The starting design is an 81-residue minibinder that lays its second and third helices along the helices of its target, an ESAT-6-like protein from Actinomycetes.

Target sequence: MSERGLVVHQGSLSSMETALADATTAITQQIDELLEEVERLTPSWEESSESHAAHLEHQQKLRDGVKQLTDALDQVTQKLATYREDAREIEVENVAIVN

Starting binder sequence: SLELERELERLIRELERDYAGADPYRKAIYKIGLAAGRHMLKLVRKLRREGGDDPEEEEMMEIFLRAVIKFAKEALKMMRQ

Backbone model:
Amino acid sequence: MSERGLVVHQGSLSSMETALADATTAITQQIDELLEEVERLTPSWEESSESHAAHLEHQQKLRDGVKQLTDALDQVTQKLATYREDAREIEVENVAIVN
Amino acid sequence: SLELERELERLIRELERDYAGADPYRKAIYKIGLAAGRHMLKLVRKLRREGGDDPEEEEMMEIFLRAVIKFAKEALKMMRQ
């Protein structure tokens, strides 16, 4: 259990870090691209004042949702850092035992 | 959890359906939800195949899953008004 579980556990943590970093990069890059596209598609709104307030509200809600996503990523990142620190302490003990 | 994963799958299908007929403005907004949702599903599925039943990993996934689900629901609600 401990030897096999520790190896799987360490590999899972590294794989989770890589997958989380990849997802964060992809989401952030796509958010940036999509915000630019939304801005590009809004020039006619500035010339049409009747819909301007509605689109500003949509943009604010979009920004709020993105902030909620990045807050969740921060929470997961903080939990992963704590979890990885605990796993590293276990790995140091196992290496000392084996060596 | 499985329940959150199934709900996200349902929301992704709704986003994909609405995306297909959307104007460019709505498509841009739906793409954010789709990007977040698809990457999260890929992550969850990868960890289920390669990881164990680790409660800490499950808790981390639930935090992110709930945030992505909330965003997808808000995007759908905002664009369907």

The binder's second helix mainly follows the target from Ser15 to Trp45, while its third runs along the stretch from His58 to Tyr83. The structures and binding effects described here are all computed predictions, plausible but not measured. Each mutant is built from the working design, the best so far, and compared with it; substitutions are always in the binder.

## Mutant 1: Met60→His

With Met60→His in place, the binder is predicted to hold the target more loosely. Met60, early in the third helix, nestles among the target's Met16, Lys79, Leu80 and Tyr83. The mutant cannot be placed reliably, but a rigid, polar ring probably suits this largely greasy pocket less well than a flexible methionine. Met60 stays.

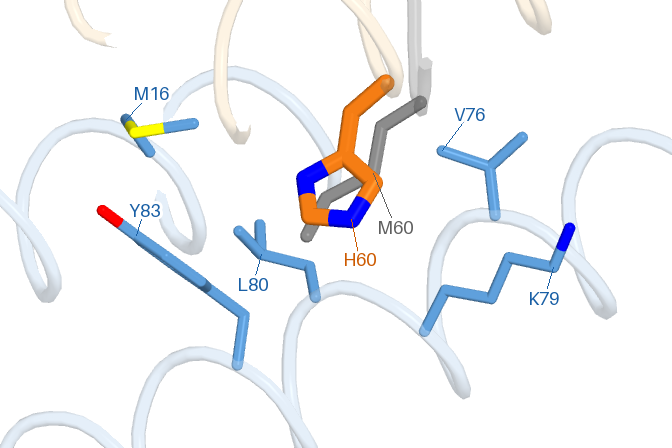
Met60→His, with the old side chain in gray, the new one in orange, and target residues Met16, Val76, Lys79, Leu80 and Tyr83 in blue. Here and below, any dashes link polar atoms that lie close in one sampled model; only those that persist from model to model count as bonds in the text.

## Mutant 2: Ala28→Glu + Met60→Glu + Met79→Ile

The Ala28→Glu + Met60→Glu + Met79→Ile form is predicted to perform far worse than the working design. Binder Ala28 normally touches the target's Glu37, and binder Met79 its His58. No dependable pose emerges. Placing one acid beside another and a charge in the Met60 pocket could both be costly, though the effects cannot be separated. All three are dropped.

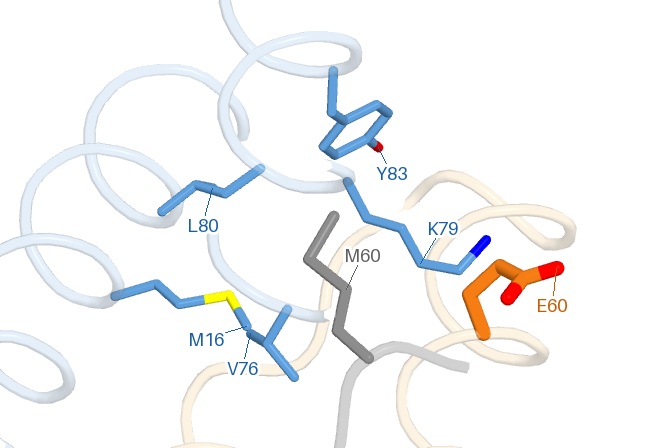
Met60→Glu, laid onto the earlier design's pose, with target residues Met16, Val76, Lys79, Leu80 and Tyr83.

## Mutant 3: Ala28→Leu + Lys31→Ile + Val68→Phe

Ala28→Leu + Lys31→Ile + Val68→Phe sends predicted binding sharply down. On the binder's second helix, Ala28 and Lys31 meet target Glu37 and Leu34, respectively; on the third, Val68 only grazes target Leu69. Bulkier or branched side chains may crowd the helices apart, but the new arrangement is uncertain and no single substitution can be blamed. None is kept.

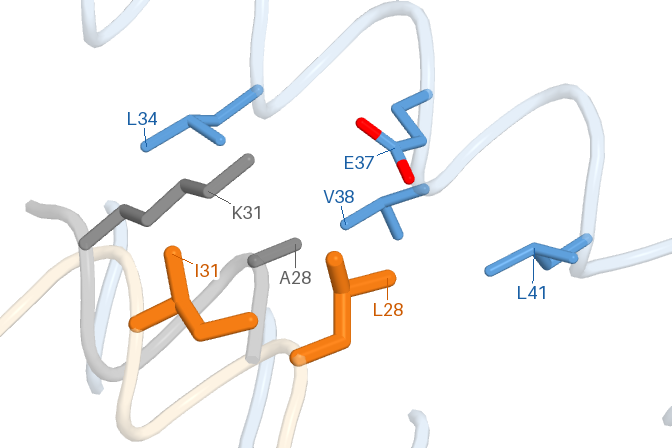
Ala28→Leu + Lys31→Ile beside target residues Leu34, Glu37, Val38 and Leu41.

## Mutant 4: Tyr25→Glu

Once Tyr25→Glu is introduced, the expected grip on the target loosens. Near the start of the second helix, Tyr25 rests against the target's Val38 and Trp45. The glutamate's contacts are unresolved, but a short, charged side chain is presumably a poor replacement for an aromatic face on this nonpolar patch. The tyrosine remains.

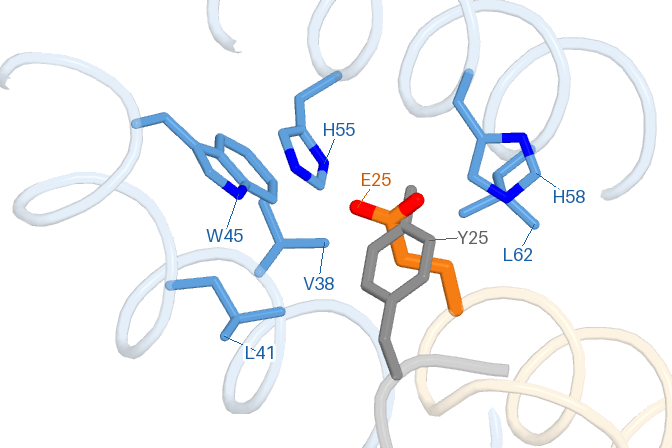
Tyr25→Glu with target residues including Val38, Leu41, Trp45 and His58.

## Mutant 5: Lys31→Leu

Against the target, the Lys31→Leu form is computed to do worse than the working design. Lysine can use the hydrocarbon part of its chain to lean on target Leu34 while leaving its charge in water. Leucine looks like a natural partner there, yet the mutant has no trustworthy pose, and the contacts do not explain the loss. Lys31 is retained.

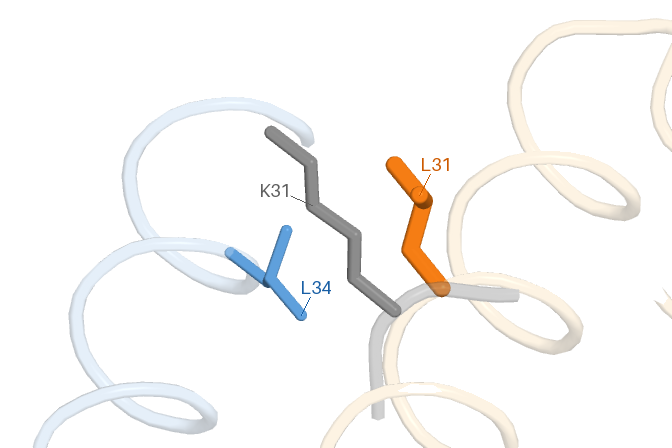
Lys31→Leu next to the target's Leu34.

## Mutant 6: Met78→Arg

Met78→Arg lowers predicted binding. Met78, near the end of the third helix, lies against the target's His58 and Lys61. Where the arginine would settle is unclear, but bringing its positive charge close to that lysine may be unfavorable. The working design keeps its methionine.

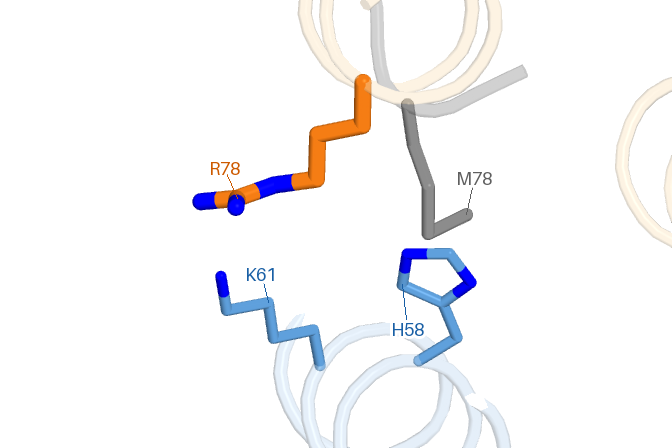
Met78→Arg beside target residues His58 and Lys61.

## Mutant 7: Phe71→Gln

With Phe71→Gln, the binder is modelled as binding more weakly. The third-helix phenylalanine covers the target's Leu62, Gly65 and Leu69, where glycine's lack of a side chain leaves room for a ring. Glutamine, smaller and polar, probably fills that hollow poorly, although the mutant's placement is uncertain. Phe71 stays.

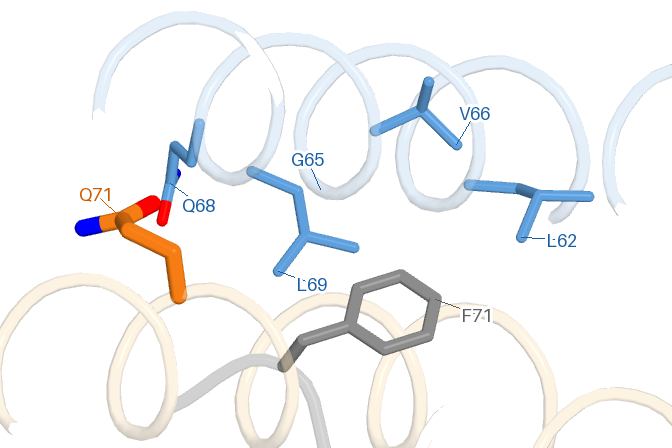
Phe71→Gln, superimposed on the earlier design's pose, with target residues including Leu62, Gly65 and Leu69.

## Mutant 8: Ala36→Tyr + Leu47→Gln + Glu59→Asp

The Ala36→Tyr + Leu47→Gln + Glu59→Asp form fares worse than the working design in the prediction. Beforehand, binder Ala36 touches target Ile27, binder Leu47 meets target Met16, and binder Glu59 forms a salt bridge with target Lys79. Glutamine may weaken a greasy contact and the shorter aspartate may strain the bridge, but with combined changes and no reliable pose, the cause stays open. The set is discarded.

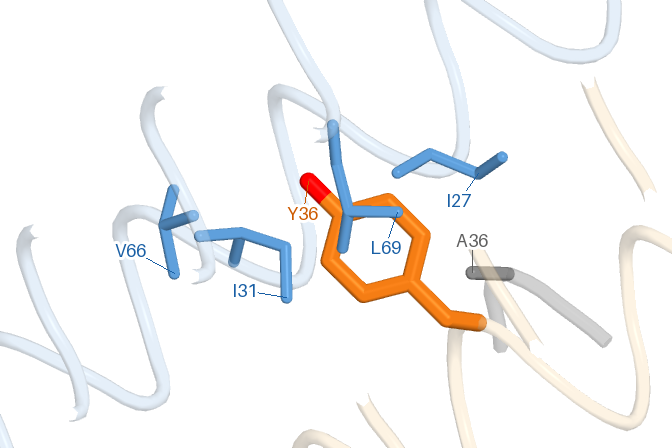
Ala36→Tyr among target residues Ile27, Ile31, Val66 and Leu69.

## Mutant 9: Ala36→Trp

Ala36→Trp leaves predicted binding about level. From the middle of the second helix, tryptophan keeps alanine's contact with target Ile27 and reaches the target's Ile31 and Leu69, while binder His39 loses touch with target Ala26. There appears to be room for a large ring, but extra contact does not automatically bring a benefit. Ala36 remains.

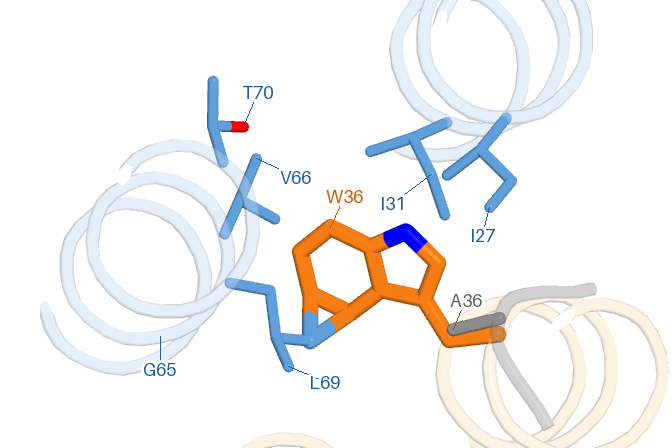
Ala36→Trp with target residues including Ile27, Ile31 and Leu69.

## Mutant 10: Ala35→Val

Once Ala35→Val is made, the binder is predicted to bind more tightly. Alanine at this second-helix position meets only target Gln30, whereas valine also reaches target Ile27. Farther along, binder Leu43 gains target Leu20, although binder Glu57 loses its hydrogen bond to target Ser12. A little more nonpolar volume plausibly fills a gap between the helices. Val35 enters the working design.

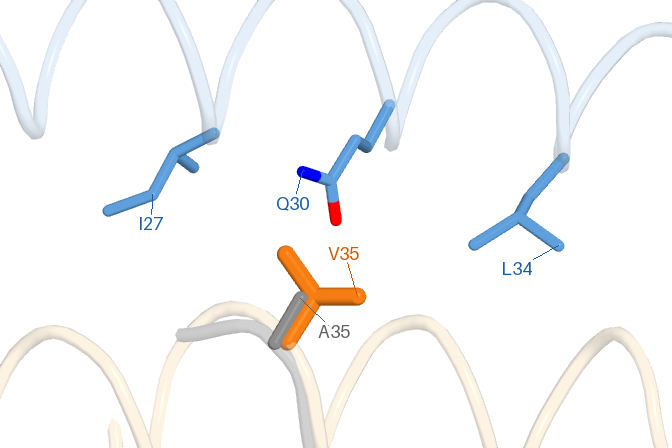
Ala35→Val beside target residues Ile27, Gln30 and Leu34.

## Mutant 11: Phe64→Leu

The Phe64→Leu form is predicted to perform far better than the working design. Phenylalanine, in the third helix, contacts the target's Ile27, Leu69, Ala72 and Leu73; leucine sits on the target's Leu73 and Val76. Around it, binder Met40 gains target Leu73, and binder Val35 shifts from target Ile27 to Ile31.

The smaller residue touches less of the target, so the gain may come from letting neighboring side chains settle more comfortably. Leu64 is carried forward.

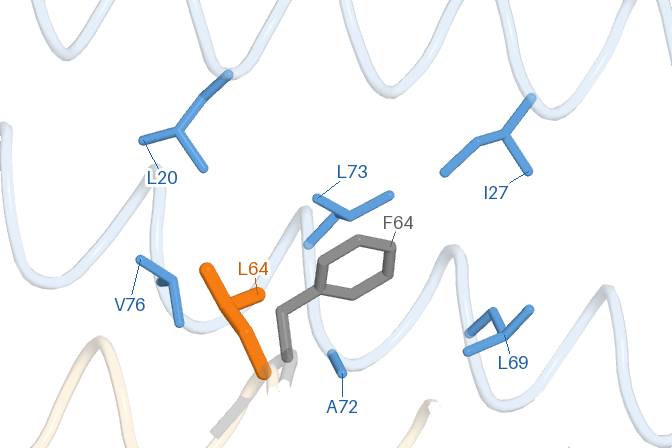
Phe64→Leu among target residues Leu20, Ile27, Leu69, Ala72, Leu73 and Val76.

## Mutant 12: Leu47→Phe

Leu47→Phe keeps computed binding roughly flat. Late in the second helix, leucine touches target Met16, and phenylalanine holds that contact while extending to target Val76. The hydrophobic surface seems to accept either side chain, and the working design continues with Leu47.

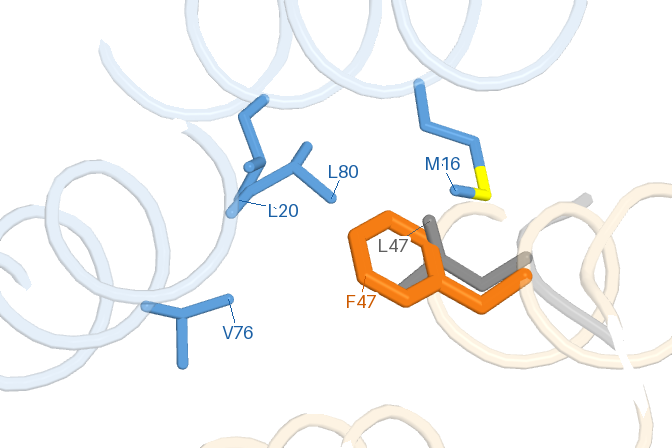
Leu47→Phe with target residues Met16, Leu20, Val76 and Leu80.

## Mutant 13: Ile32→Met

With Ile32→Met, the binder is expected to bind much as before. Ile32, on the second helix, fits among the target's Ile31, Leu34, Leu35 and Leu62. Methionine keeps the leucines but lets go of target Ile31. Exchanging one nonpolar chain for another of similar size looks like an even trade, and it is not taken up.

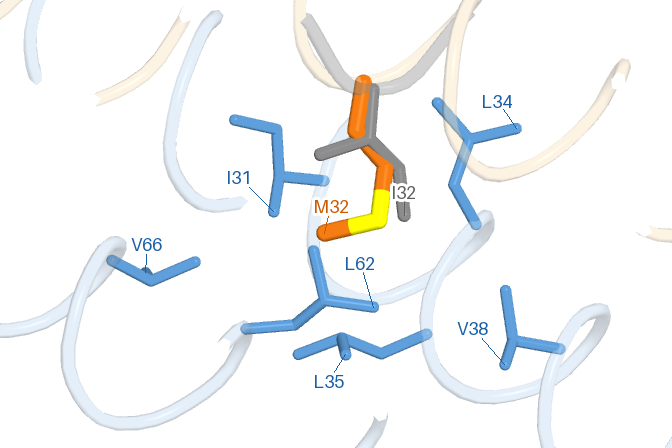
Ile32→Met amid target residues including Ile31, Leu34, Leu35 and Leu62.

## Mutant 14: Ile63→Phe

The Ile63→Phe form is modelled as on a par with the working design. Both side chains reach from the third helix to the target's Ala72, Gln75 and Val76, but the ring loses contact with target Lys79. Small gains elsewhere, such as binder Leu43 meeting target Ala23, may offset this. Ile63 stays.

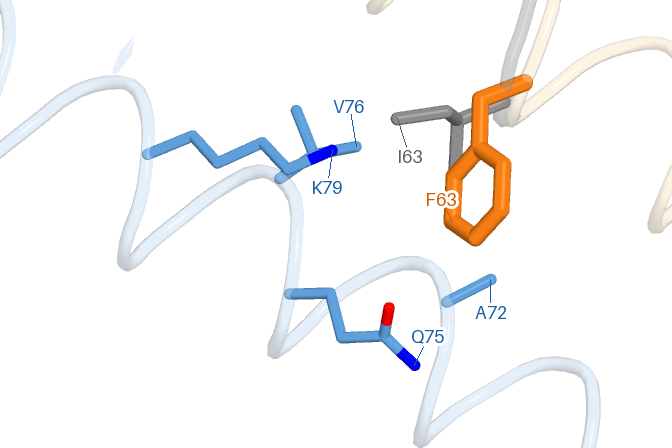
Ile63→Phe against target residues Ala72, Gln75, Val76 and Lys79.

## Mutant 15: Ile29→Met

Ile29→Met makes little difference to predicted binding. Isoleucine at this second-helix site touches target Leu62, and the longer methionine adds the target's Val38 and His58. However, binder Tyr25 loses its hydrogen bond to that histidine, so the changes may cancel. Ile29 is retained.

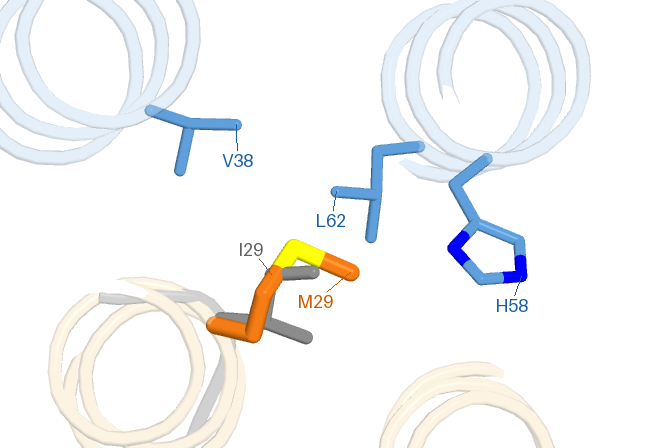
Ile29→Met near target residues Val38, His58 and Leu62.

## Mutant 16: Ile32→Met + Leu47→Phe + Glu57→Ile

With Ile32→Met + Leu47→Phe + Glu57→Ile in place, the predicted hold on the target tightens. Met32 preserves the isoleucine's contacts, and Phe47 now spreads across the target's Met16, Leu20, Val76 and Leu80. At the start of the third helix, Ile57 keeps the glutamate's contact with target Tyr83 and adds target Met16.

The first two substitutions are each about neutral alone, which makes Ile57 a tempting explanation, but it is never tried by itself. It may work jointly with Phe47 to enclose target Met16 in nonpolar surroundings. All three join the working design.

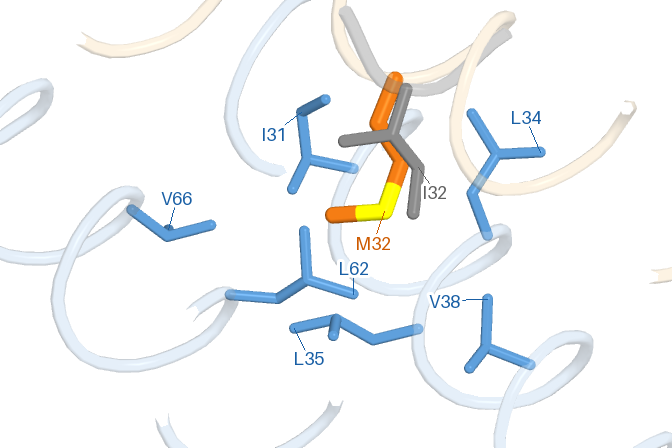
Ile32→Met with target residues Ile31, Leu34, Leu35, Val38, Leu62 and Val66.

## Mutant 17: Tyr25→Leu + Lys46→Arg + Asp54→Ser

The Tyr25→Leu + Lys46→Arg + Asp54→Ser form is computed to perform about as well as the working design. Leu25 still covers the target's Val38 and Leu41 but gives up its His55 and His58. Arg46, on the second helix, preserves lysine's hydrogen bond to target Ser15, while Ser54, in the loop, loses aspartate's bond to target Tyr83. Set beside Tyr25→Glu, this suggests that nonpolar coverage matters more at binder position 25 than the hydroxyl does. None is carried forward.

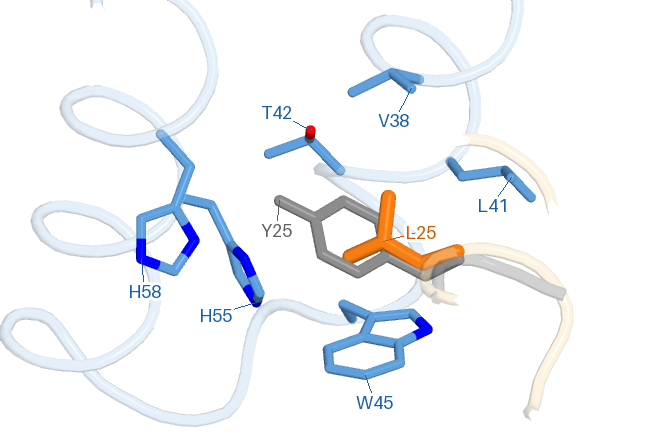
Tyr25→Leu with target residues including Val38, Leu41, His55 and His58.

## Mutant 18: Ala36→Glu

Ala36→Glu leaves expected binding essentially unchanged. Alanine now only brushes the target's Ile27 and Leu69, whereas glutamate lies against its Ile31 and Leu69. Binder Met40 and Val68 both lose target Leu69, so packing seems to be redistributed. The contacts do not explain why a charge is tolerated among these nonpolar residues. Ala36 stays.

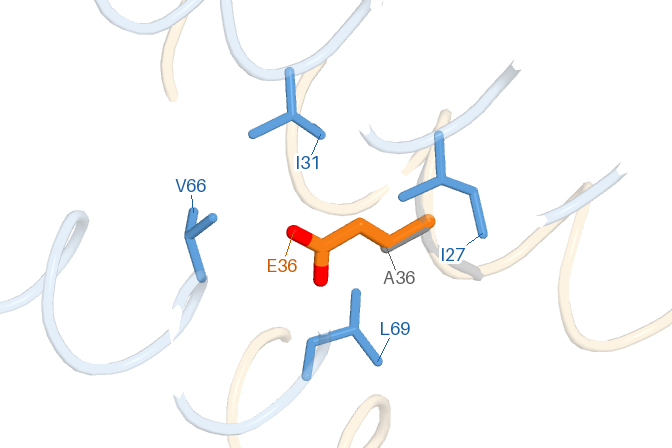
Ala36→Glu among target residues Ile27, Ile31, Val66 and Leu69.

## The final design and what the target favors

The best design overall is mutant 16, which is predicted to bind far better than the start. It carries Ile32→Met + Ala35→Val + Leu47→Phe + Glu57→Ile + Phe64→Leu.

Final binder sequence: SLELERELERLIRELERDYAGADPYRKAIYKMGLVAGRHMLKLVRKFRREGGDDPEIEEMMEILLRAVIKFAKEALKMMRQ

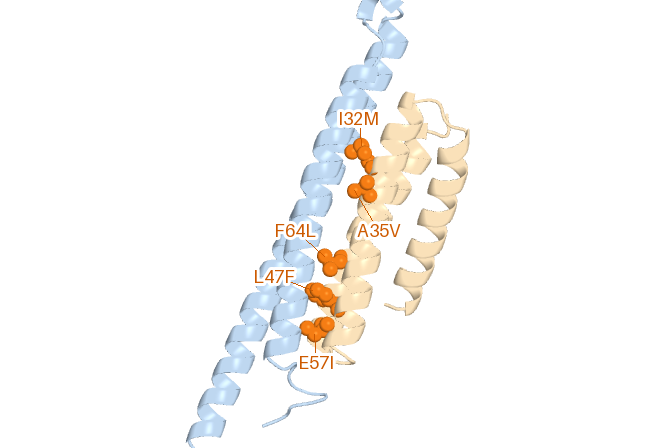
The whole final complex, with the target in pale blue, the binder in pale orange, and side chains that differ from the start as orange spheres.

The predictions favor a long, closely fitted hydrophobic face on the binder's second and third helices. The clearest preferences concern size: valine over alanine at binder position 35, beside target Gln30 and Ile31, and leucine over phenylalanine at position 64, against target Leu73 and Val76. Binder Met60, Phe71 and Met78 appear to anchor this face, with a ring or perhaps another nonpolar side chain at position 25. Binder Phe47 and Ile57, around target Met16, are favored as a set with binder Met32.

Longer or larger side chains alone bring no clear predicted gain at binder positions 29, 36, 47 or 63, and position 31 does better with lysine than with leucine. The predictions argue against putting charged or polar side chains at the binder's anchoring positions 25, 60, 71 and 78, and against assuming that a bigger or greasier residue will fit better.